Q: What surface does the nanobody cover on its target, an AlpA family transcriptional regulator from Pseudomonadota?

The target is: MTRPSDFRFVRLAEVCRTAGLSRSQIYRLEAAGQFPKRVKLGQSASAWIESEVLQWCADRIAASREVAA

The starting nanobody is: QLQLVESGGGLVQPGGSLRLSCEASGFTLSDADSGWYRQAPGKQRELVAFITDSGSTLYADSVKGRFTISRDNAKNTVYLQMNSLRPEDTAIYYCATRVRNPGIPYGFDDYWGKGTPVTVSS

This is the structural model for those sequences.
């Protein structure tokens, strides 16, 4: 766990690892509004906010538990 | 008519301070992530500081300890306090926000101000 007061920008490779998804799955879900949208870091650089990716993961767990119940 | 209007830029000597303001109209900044970006002549635009809707912050390494981003929800304004300014901080500074799109589960819309110039020079 990183320091509690910090947040991080995370690039595609780390997002794939964190979400357990492929690059193409990330892009498809983002385009469909079903994955957090990237934040622009500059003219041609983008990243995701780590906490939004983690919240997406938590939402997926919650949805799985609702179906299982 | 979603707008962001920056102010507070100008000419300042090295070591000086400036406070940039970005006032939003047409949406509430408490529901948005906000950032300050800068673009020096001949360079690509870069993120300087970012603040989330929950108040978490992040800074570019080049400005850590010198710049502070903050938000005043009552004034619907985001600030960038710039201390210990250096000539390399010279740039046009842009305010930008990302606002949650309520019709899309994880969707955001991006808005940009027109920019405010900052010059740090003797």
């Amino acid at each position: 766990m990183t320091r509690p007061s910090d947040f991080r920008f995370v690039r595609l490779a780390e997002v794939c690892r964190t979400a357990g998804l492929s690059r193409s799955q990330i892009y498809r879900l983002e385009a469909a509004g079903q994955f957090p949208k990237r934040v622009k870091l500059g003219q041609s650089a983008s990243a995701w906010i780590e906490s939004e990716v983690l919240q997406w993961c938590a939402d997926r767990i919650a949805a799985s538990r609702e179906v299982a119940a | 008519q979603l707008q962001l209007v920056e102010s507070g830029g100008g000419l300042v000597q090295p070591g000086g301070s400036l406070r940039l303001s970005c006032e939003a109209s047409g949406f509430t900044l408490s529901d948005a992530d906000s950032g300050w970006y800068r673009q020096a002549p001949g360079k690509q635009r870069e993120l300087v500081a970012f603040i989330t809707d929950s108040g978490s912050t992040l800074y570019a390494d080049s400005v850590k300890g010198r710049f502070t981003i903050s938000r005043d929800n009552a004034k619907n304004t985001v600030y960038l306090q710039m201390n210990s300014l250096r000539p390399e901080d010279t740039a046009i500074y842009y305010c930008a926000t990302r606002v949650r799109n309520p019709g899309i589960p994880y969707g955001f819309d991006d808005y940009w101000g027109k920019g405010t110039p900052v010059t740090v020079s003797s």

A: It covers a hydrophobic patch formed by target F7, F9, V39 and I49, the edge of the strand around L41, and the loop from G33 to K37 beside the helical residues E52, W56 and D59. The binder's CDR2 lies on the patch, its framework hydrogen-bonds to the strand, and CDR3 spans the loop and helix. Structures and outcomes here are computed rather than measured, with each verdict on binding drawn from a predicted interface.

Q: What does G103->E + P105->K do in CDR3?

A: Binder G103 has no stable contact, and P105 only grazes target G33 and Q34. By the model, this variant is about as likely to bind as the start, which stays the best design so far. K105 forms a salt bridge with target D59 and E103 finds no partner, while binder Y106 loses its backbone hydrogen bond to G33. Gain and loss may cancel.

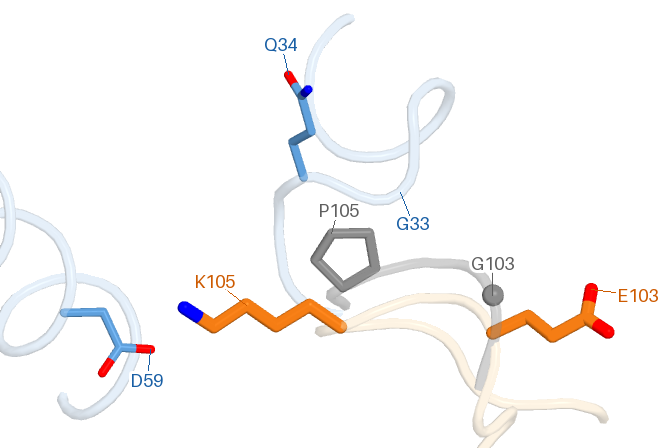
G103->E + P105->K with target G33, Q34 and D59, showing old side chains in gray, new ones in orange and target residues in blue. Only one of the repeated predictions is pictured each time, with dashes for its possible hydrogen bonds; some don't hold up in repeat predictions, and the text doesn't count them.

Q: And T57->M + L58->V in CDR2?

A: Binder T57 brushes target F7, and L58 rests against F7 and F9. The predicted chance of binding hardly moves, so neither change is kept. Both new residues make the same contacts as the old, suggesting that a smaller aliphatic side chain can do leucine's job here.

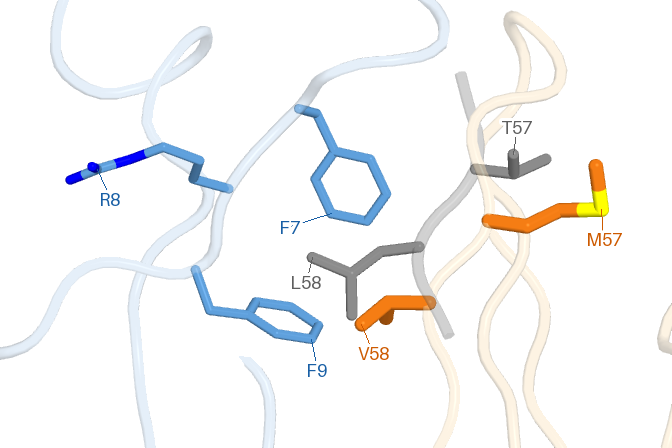
T57->M + L58->V beside target F7, R8 and F9.

Q: What about T52->I + F108->Y?

A: Binder T52 in CDR2 lies against target F7. F108 in CDR3 touches target E52 and hydrogen-bonds to K37 through its backbone. The model finds this variant more likely to bind, making it the best design so far. I52 still meets F7, while Y108 keeps the old contacts, leans on K37 and hydrogen-bonds to E52. Isoleucine suits an aromatic neighbour and a hydroxyl suits a carboxylate, so either change could be responsible.

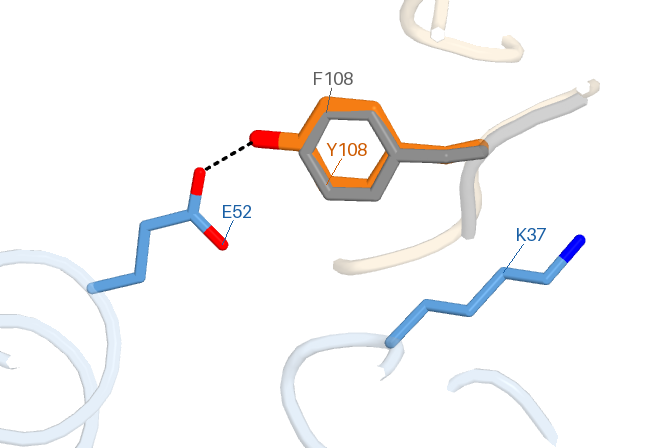
F108->Y with target K37 and E52.

Q: How does S56->V + T57->M fare?

A: In CDR2, S56 sits against target F7, which T57 only skims. Binding becomes less likely by the model, and both changes are dropped. V56 contacts target D6 as well as F7, and M57 stays marginal. Since M57 also appears in an earlier neutral variant, suspicion falls on valine, perhaps because it puts a nonpolar group against an aspartate.

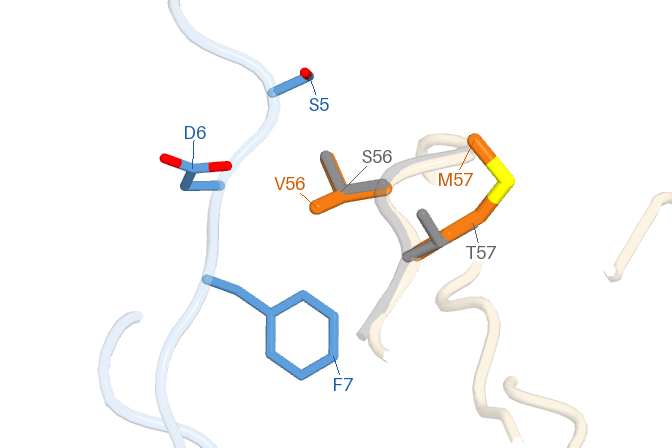
S56->V + T57->M near target S5, D6 and F7.

Q: What happens with L58->W + P105->K?

A: Binder L58 covers target F7 and F9, and P105 lightly touches G33 and Q34. This variant is predicted to be more likely to bind and becomes the best design so far. W58 reaches target S5 along with both phenylalanines, and K105 pairs with D59. Binder Y106 settles against G33, though R98 loses its packing with V39 and Y108 with E52. K105 brings no net gain alongside E103, so the broad tryptophan ring may matter more, but it is not isolated.

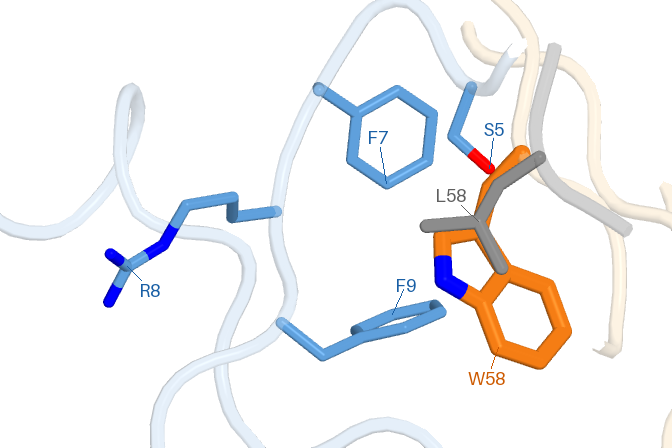
L58->W with target S5, F7, R8 and F9.

Q: And I52->M + I104->T + D110->M?

A: Binder I52 contacts target F7, and I104 in CDR3 contacts G33. D110, also in CDR3, pairs with target K37 in the starting design but now has no lasting partner. The variant is far less likely to bind, by the model, and is set aside. It cannot be placed reliably on the target, so there are no contacts to explain the drop.

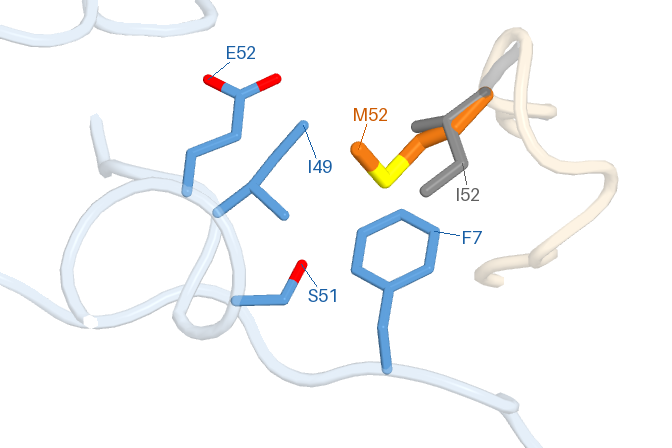
I52->M near target F7, I49, S51 and E52, with the variant laid onto the earlier design's pose.

Q: What comes of D33->R + R98->K + Y106->K?

A: Binder D33 in CDR1 sits near the similarly charged target E52. In CDR3, R98 forms a salt bridge with E52 and hydrogen-bonds to the K37 backbone, while Y106 lies across G33 to P36 and W56 and hydrogen-bonds to D59. The model rates this variant less likely to bind, so it is not kept. The nanobody docks differently: R33 grazes target T18, C57, I61 and E66, K98 grazes E66, and K106 holds nothing. Losing the CDR3 anchors plausibly releases the original arrangement.

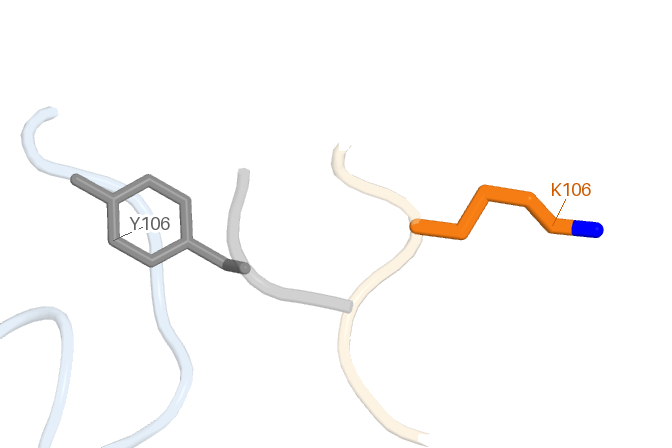
Y106->K, with the old binder laid onto the new pose and no target residue close enough to draw.

Q: What about R98->K + D110->S?

A: Binder R98 holds target E52 and the K37 backbone, whereas D110 is unengaged. Here the predicted likelihood of binding falls sharply, and the pair is discarded. K98 nevertheless keeps both interactions and touches V39, and S110 stays free. Binder S56 gains a hydrogen bond to the target S5 backbone, and Y106 loses its packing with G33. These small shifts do not explain so large a fall.

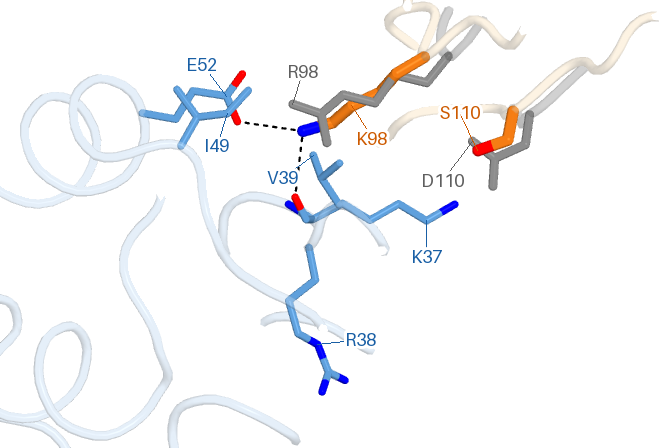
R98->K + D110->S with target K37, V39 and E52.

Q: How about F50->V + D110->Q?

A: Binder F50 in CDR2 sits among target F7, F9 and V39, and D110 makes no regular contact. By the model, the variant is much less likely to bind, so F50 and D110 stay. V50 reaches only F7, Q110 has no partner, and binder I104 comes off G33. Valine probably leaves a gap over the hydrophobic patch, although Q110 may contribute.

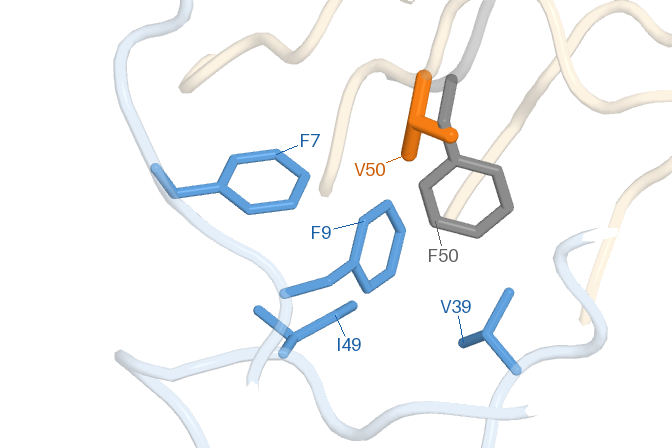
F50->V with target F7, F9, V39 and I49.

Q: What does W58->M + Y108->W do?

A: Binder W58 spans target S5, F7 and F9, while Y108 rests on K37 and hydrogen-bonds to E52. This pair makes binding less likely in the model and is left behind. M58 misses S5. W108 touches K37 and E52 and makes a backbone hydrogen bond to K37, but the hydrogen bond to E52 is gone. The cost could come from the missing ring at 58 or the missing hydroxyl at 108.

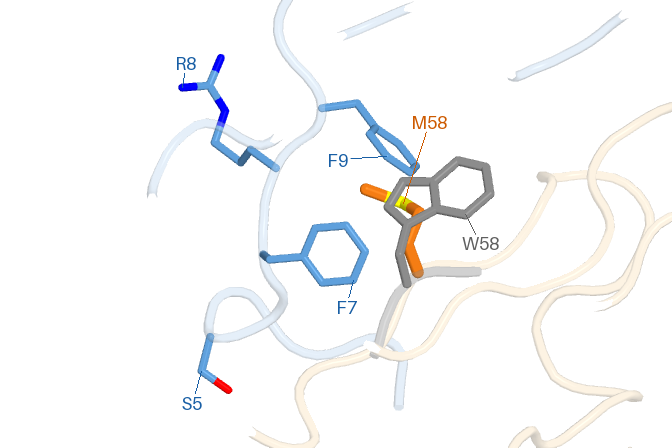
W58->M beside target S5, F7, R8 and F9.

Q: And R98->W + Y106->L?

A: Binder R98 links target K37 and E52, and Y106 covers G33 to P36 and W56 while bonding to D59. The model makes this variant far less likely to bind, and it goes no further. No dependable arrangement of the complex emerges. Removing a salt bridge and a broad aromatic contact together may leave CDR3 too little to hold.

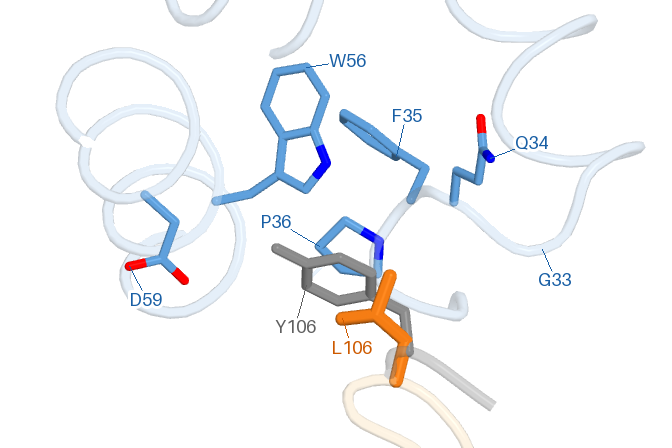
Y106->L with target G33 to P36, W56 and D59.

Q: What happens with T57->N + W58->Y?

A: In the best design so far, binder T57 hydrogen-bonds to target D6 through both backbone and side chain, and W58 covers S5, F7 and F9. The result is less likely to bind, by the model, and is not adopted. N57 gives up D6 and merely brushes F7, while Y58 falls short of S5. Both changes seem to loosen the hold on the target's N-terminal loop.

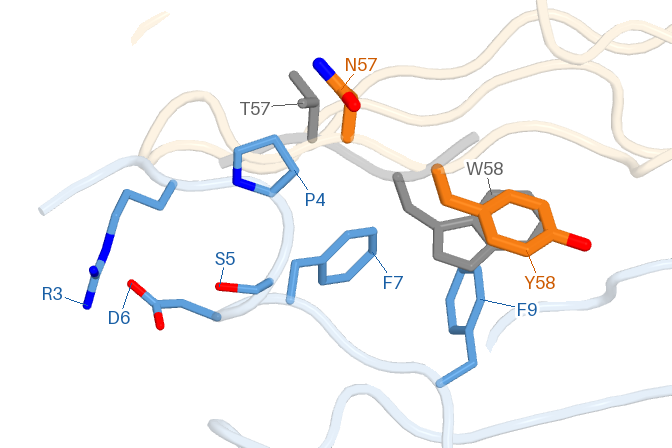
T57->N + W58->Y near target S5, D6, F7 and F9.

Q: How does S56->G + T57->S + R100->Y fare?

A: Binder S56 now skims target D6 and F7, T57 bonds to D6, and R100 in CDR3 just reaches E52. Predicted binding is less likely, so none is retained. G56 makes a backbone hydrogen bond with target S5, but S57 loses D6 and Y100 finds no partner. CDR3 also loses packing against G33 and K37. A more flexible CDR2 may sit differently, though the changes cannot be separated.

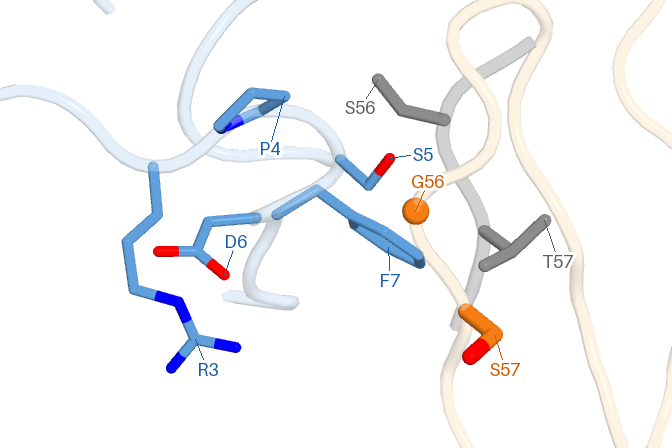
S56->G + T57->S alongside target R3 to F7.

Q: What about W58->F + R100->N?

A: Binder W58 lies over target S5, F7 and F9, and R100 has only glancing contact with E52. The model judges this variant much less likely to bind, leaving the best design so far unchanged. F58 keeps the phenylalanines but loses S5, whose backbone now bonds to binder S56, and N100 is unengaged. The smaller ring fits the pattern at 58, but the contacts do not account for the size of the drop.

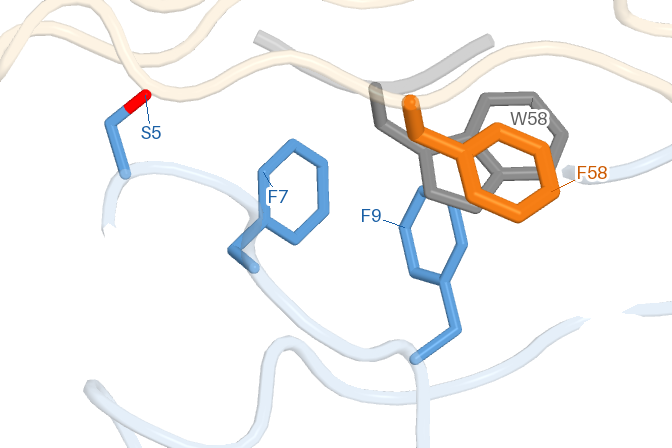
W58->F with target S5, F7 and F9.

Q: And D31->T + N101->T + D110->N?

A: Binder D31 is in CDR1, the others are in CDR3, and none touches the target consistently. This variant is more likely to bind, by the model, and takes over as the best design so far. The new residues make no stable contacts either, while binder I104 leaves G33 and Y106 loses its hydrogen bond to D59. Contacts do not explain the gain. Shedding negative charge might help near the target's acidic helix, or the loops might adopt their shape more readily.

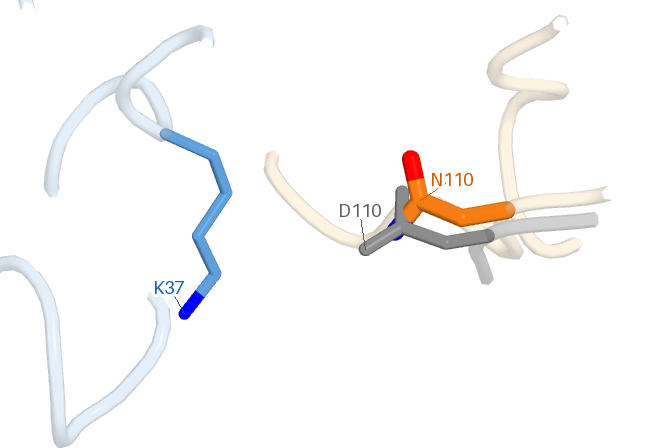
D110->N near target K37.

Q: What does Y106->M + G107->A do?

A: Binder Y106 lies across target G33 to P36 and W56, and its neighbour G107 has no steady partner. Binding is far less likely in the model, so the pair is rejected. M106 keeps Q34 to P36 and W56 but loses G33, A107 adds no contact, and binder K105 parts from D59. Methionine may replace the flat ring poorly, or alanine may restrict a bend that glycine allows.

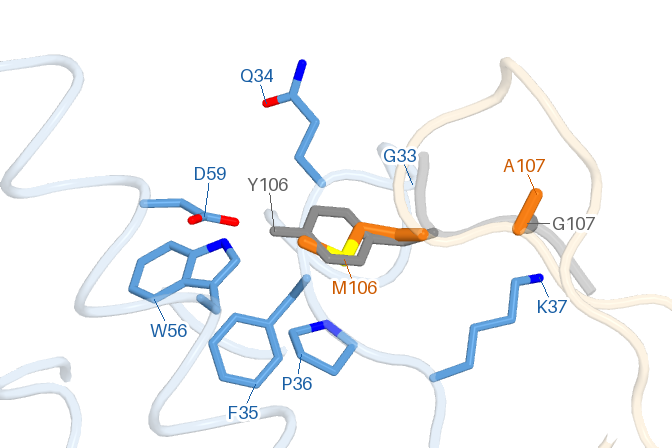
Y106->M + G107->A with target G33 to K37, W56 and D59.

Q: And Y106->M + G107->A + N110->W?

A: Binder Y106 again starts on the target loop and W56, with G107 and N110 unengaged. By the model, this variant is about as likely to bind as the best design so far, which keeps its place. M106 and A107 behave as before, and the D59 salt bridge is still absent. W110 only grazes target V39, yet it alone distinguishes this variant from the previous one, so it offsets the loss. It may act indirectly by shifting the binder: I52 now meets target I49, and S56 and T57 bond to the S5 backbone, although R98 releases K37.

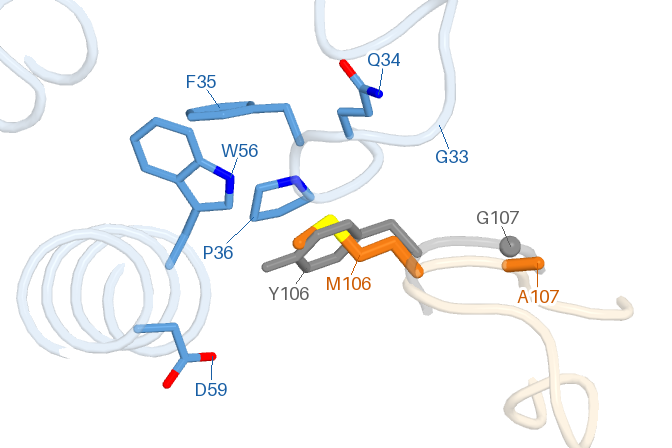
Y106->M + G107->A with target G33 to P36, W56 and D59.

Q: Which design comes out best overall?

A: The one carrying D31->T + T52->I + L58->W + N101->T + P105->K + F108->Y + D110->N. The model finds it far more likely to bind than the start, with moderate confidence in the interface.

Its sequence is: QLQLVESGGGLVQPGGSLRLSCEASGFTLSTADSGWYRQAPGKQRELVAFIIDSGSTWYADSVKGRFTISRDNAKNTVYLQMNSLRPEDTAIYYCATRVRTPGIKYGYDNYWGKGTPVTVSS

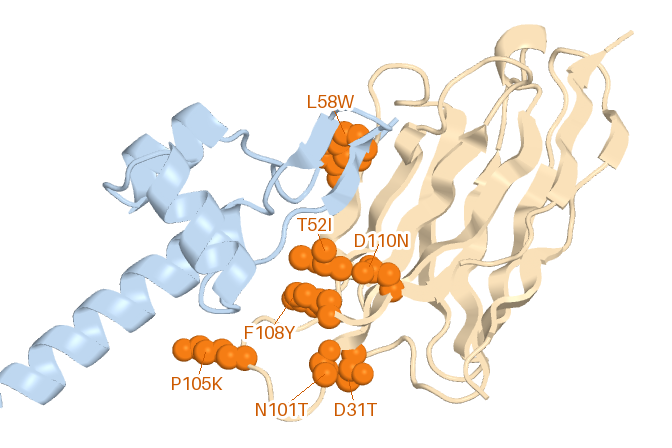
The whole final complex, with the target pale blue, the binder pale orange and side chains that differ from the start as orange spheres.

Q: So what does this target want from a binder?

A: The predictions favor broad hydrophobic cover over target F7, F9 and V39, supplied by binder F50, I52 and W58, with T57 hydrogen-bonding to target D6. Framework Y37 and L47 hold the target backbone at K40 and L41. In CDR3 they favor R98 and the Y108 hydroxyl facing target E52, K105 facing D59, and the Y106 ring across G33 to P36 and W56.

They disfavor variants that shrink binder F50 or W58, put valine at 56, lose the bonds to target D6 or replace binder R98. Replacing Y106 is tolerated only in the variant that also has W110. Because the changes come in groups, these preferences are inferences, and positions with little direct contact, such as binder 110, can still shift the prediction considerably.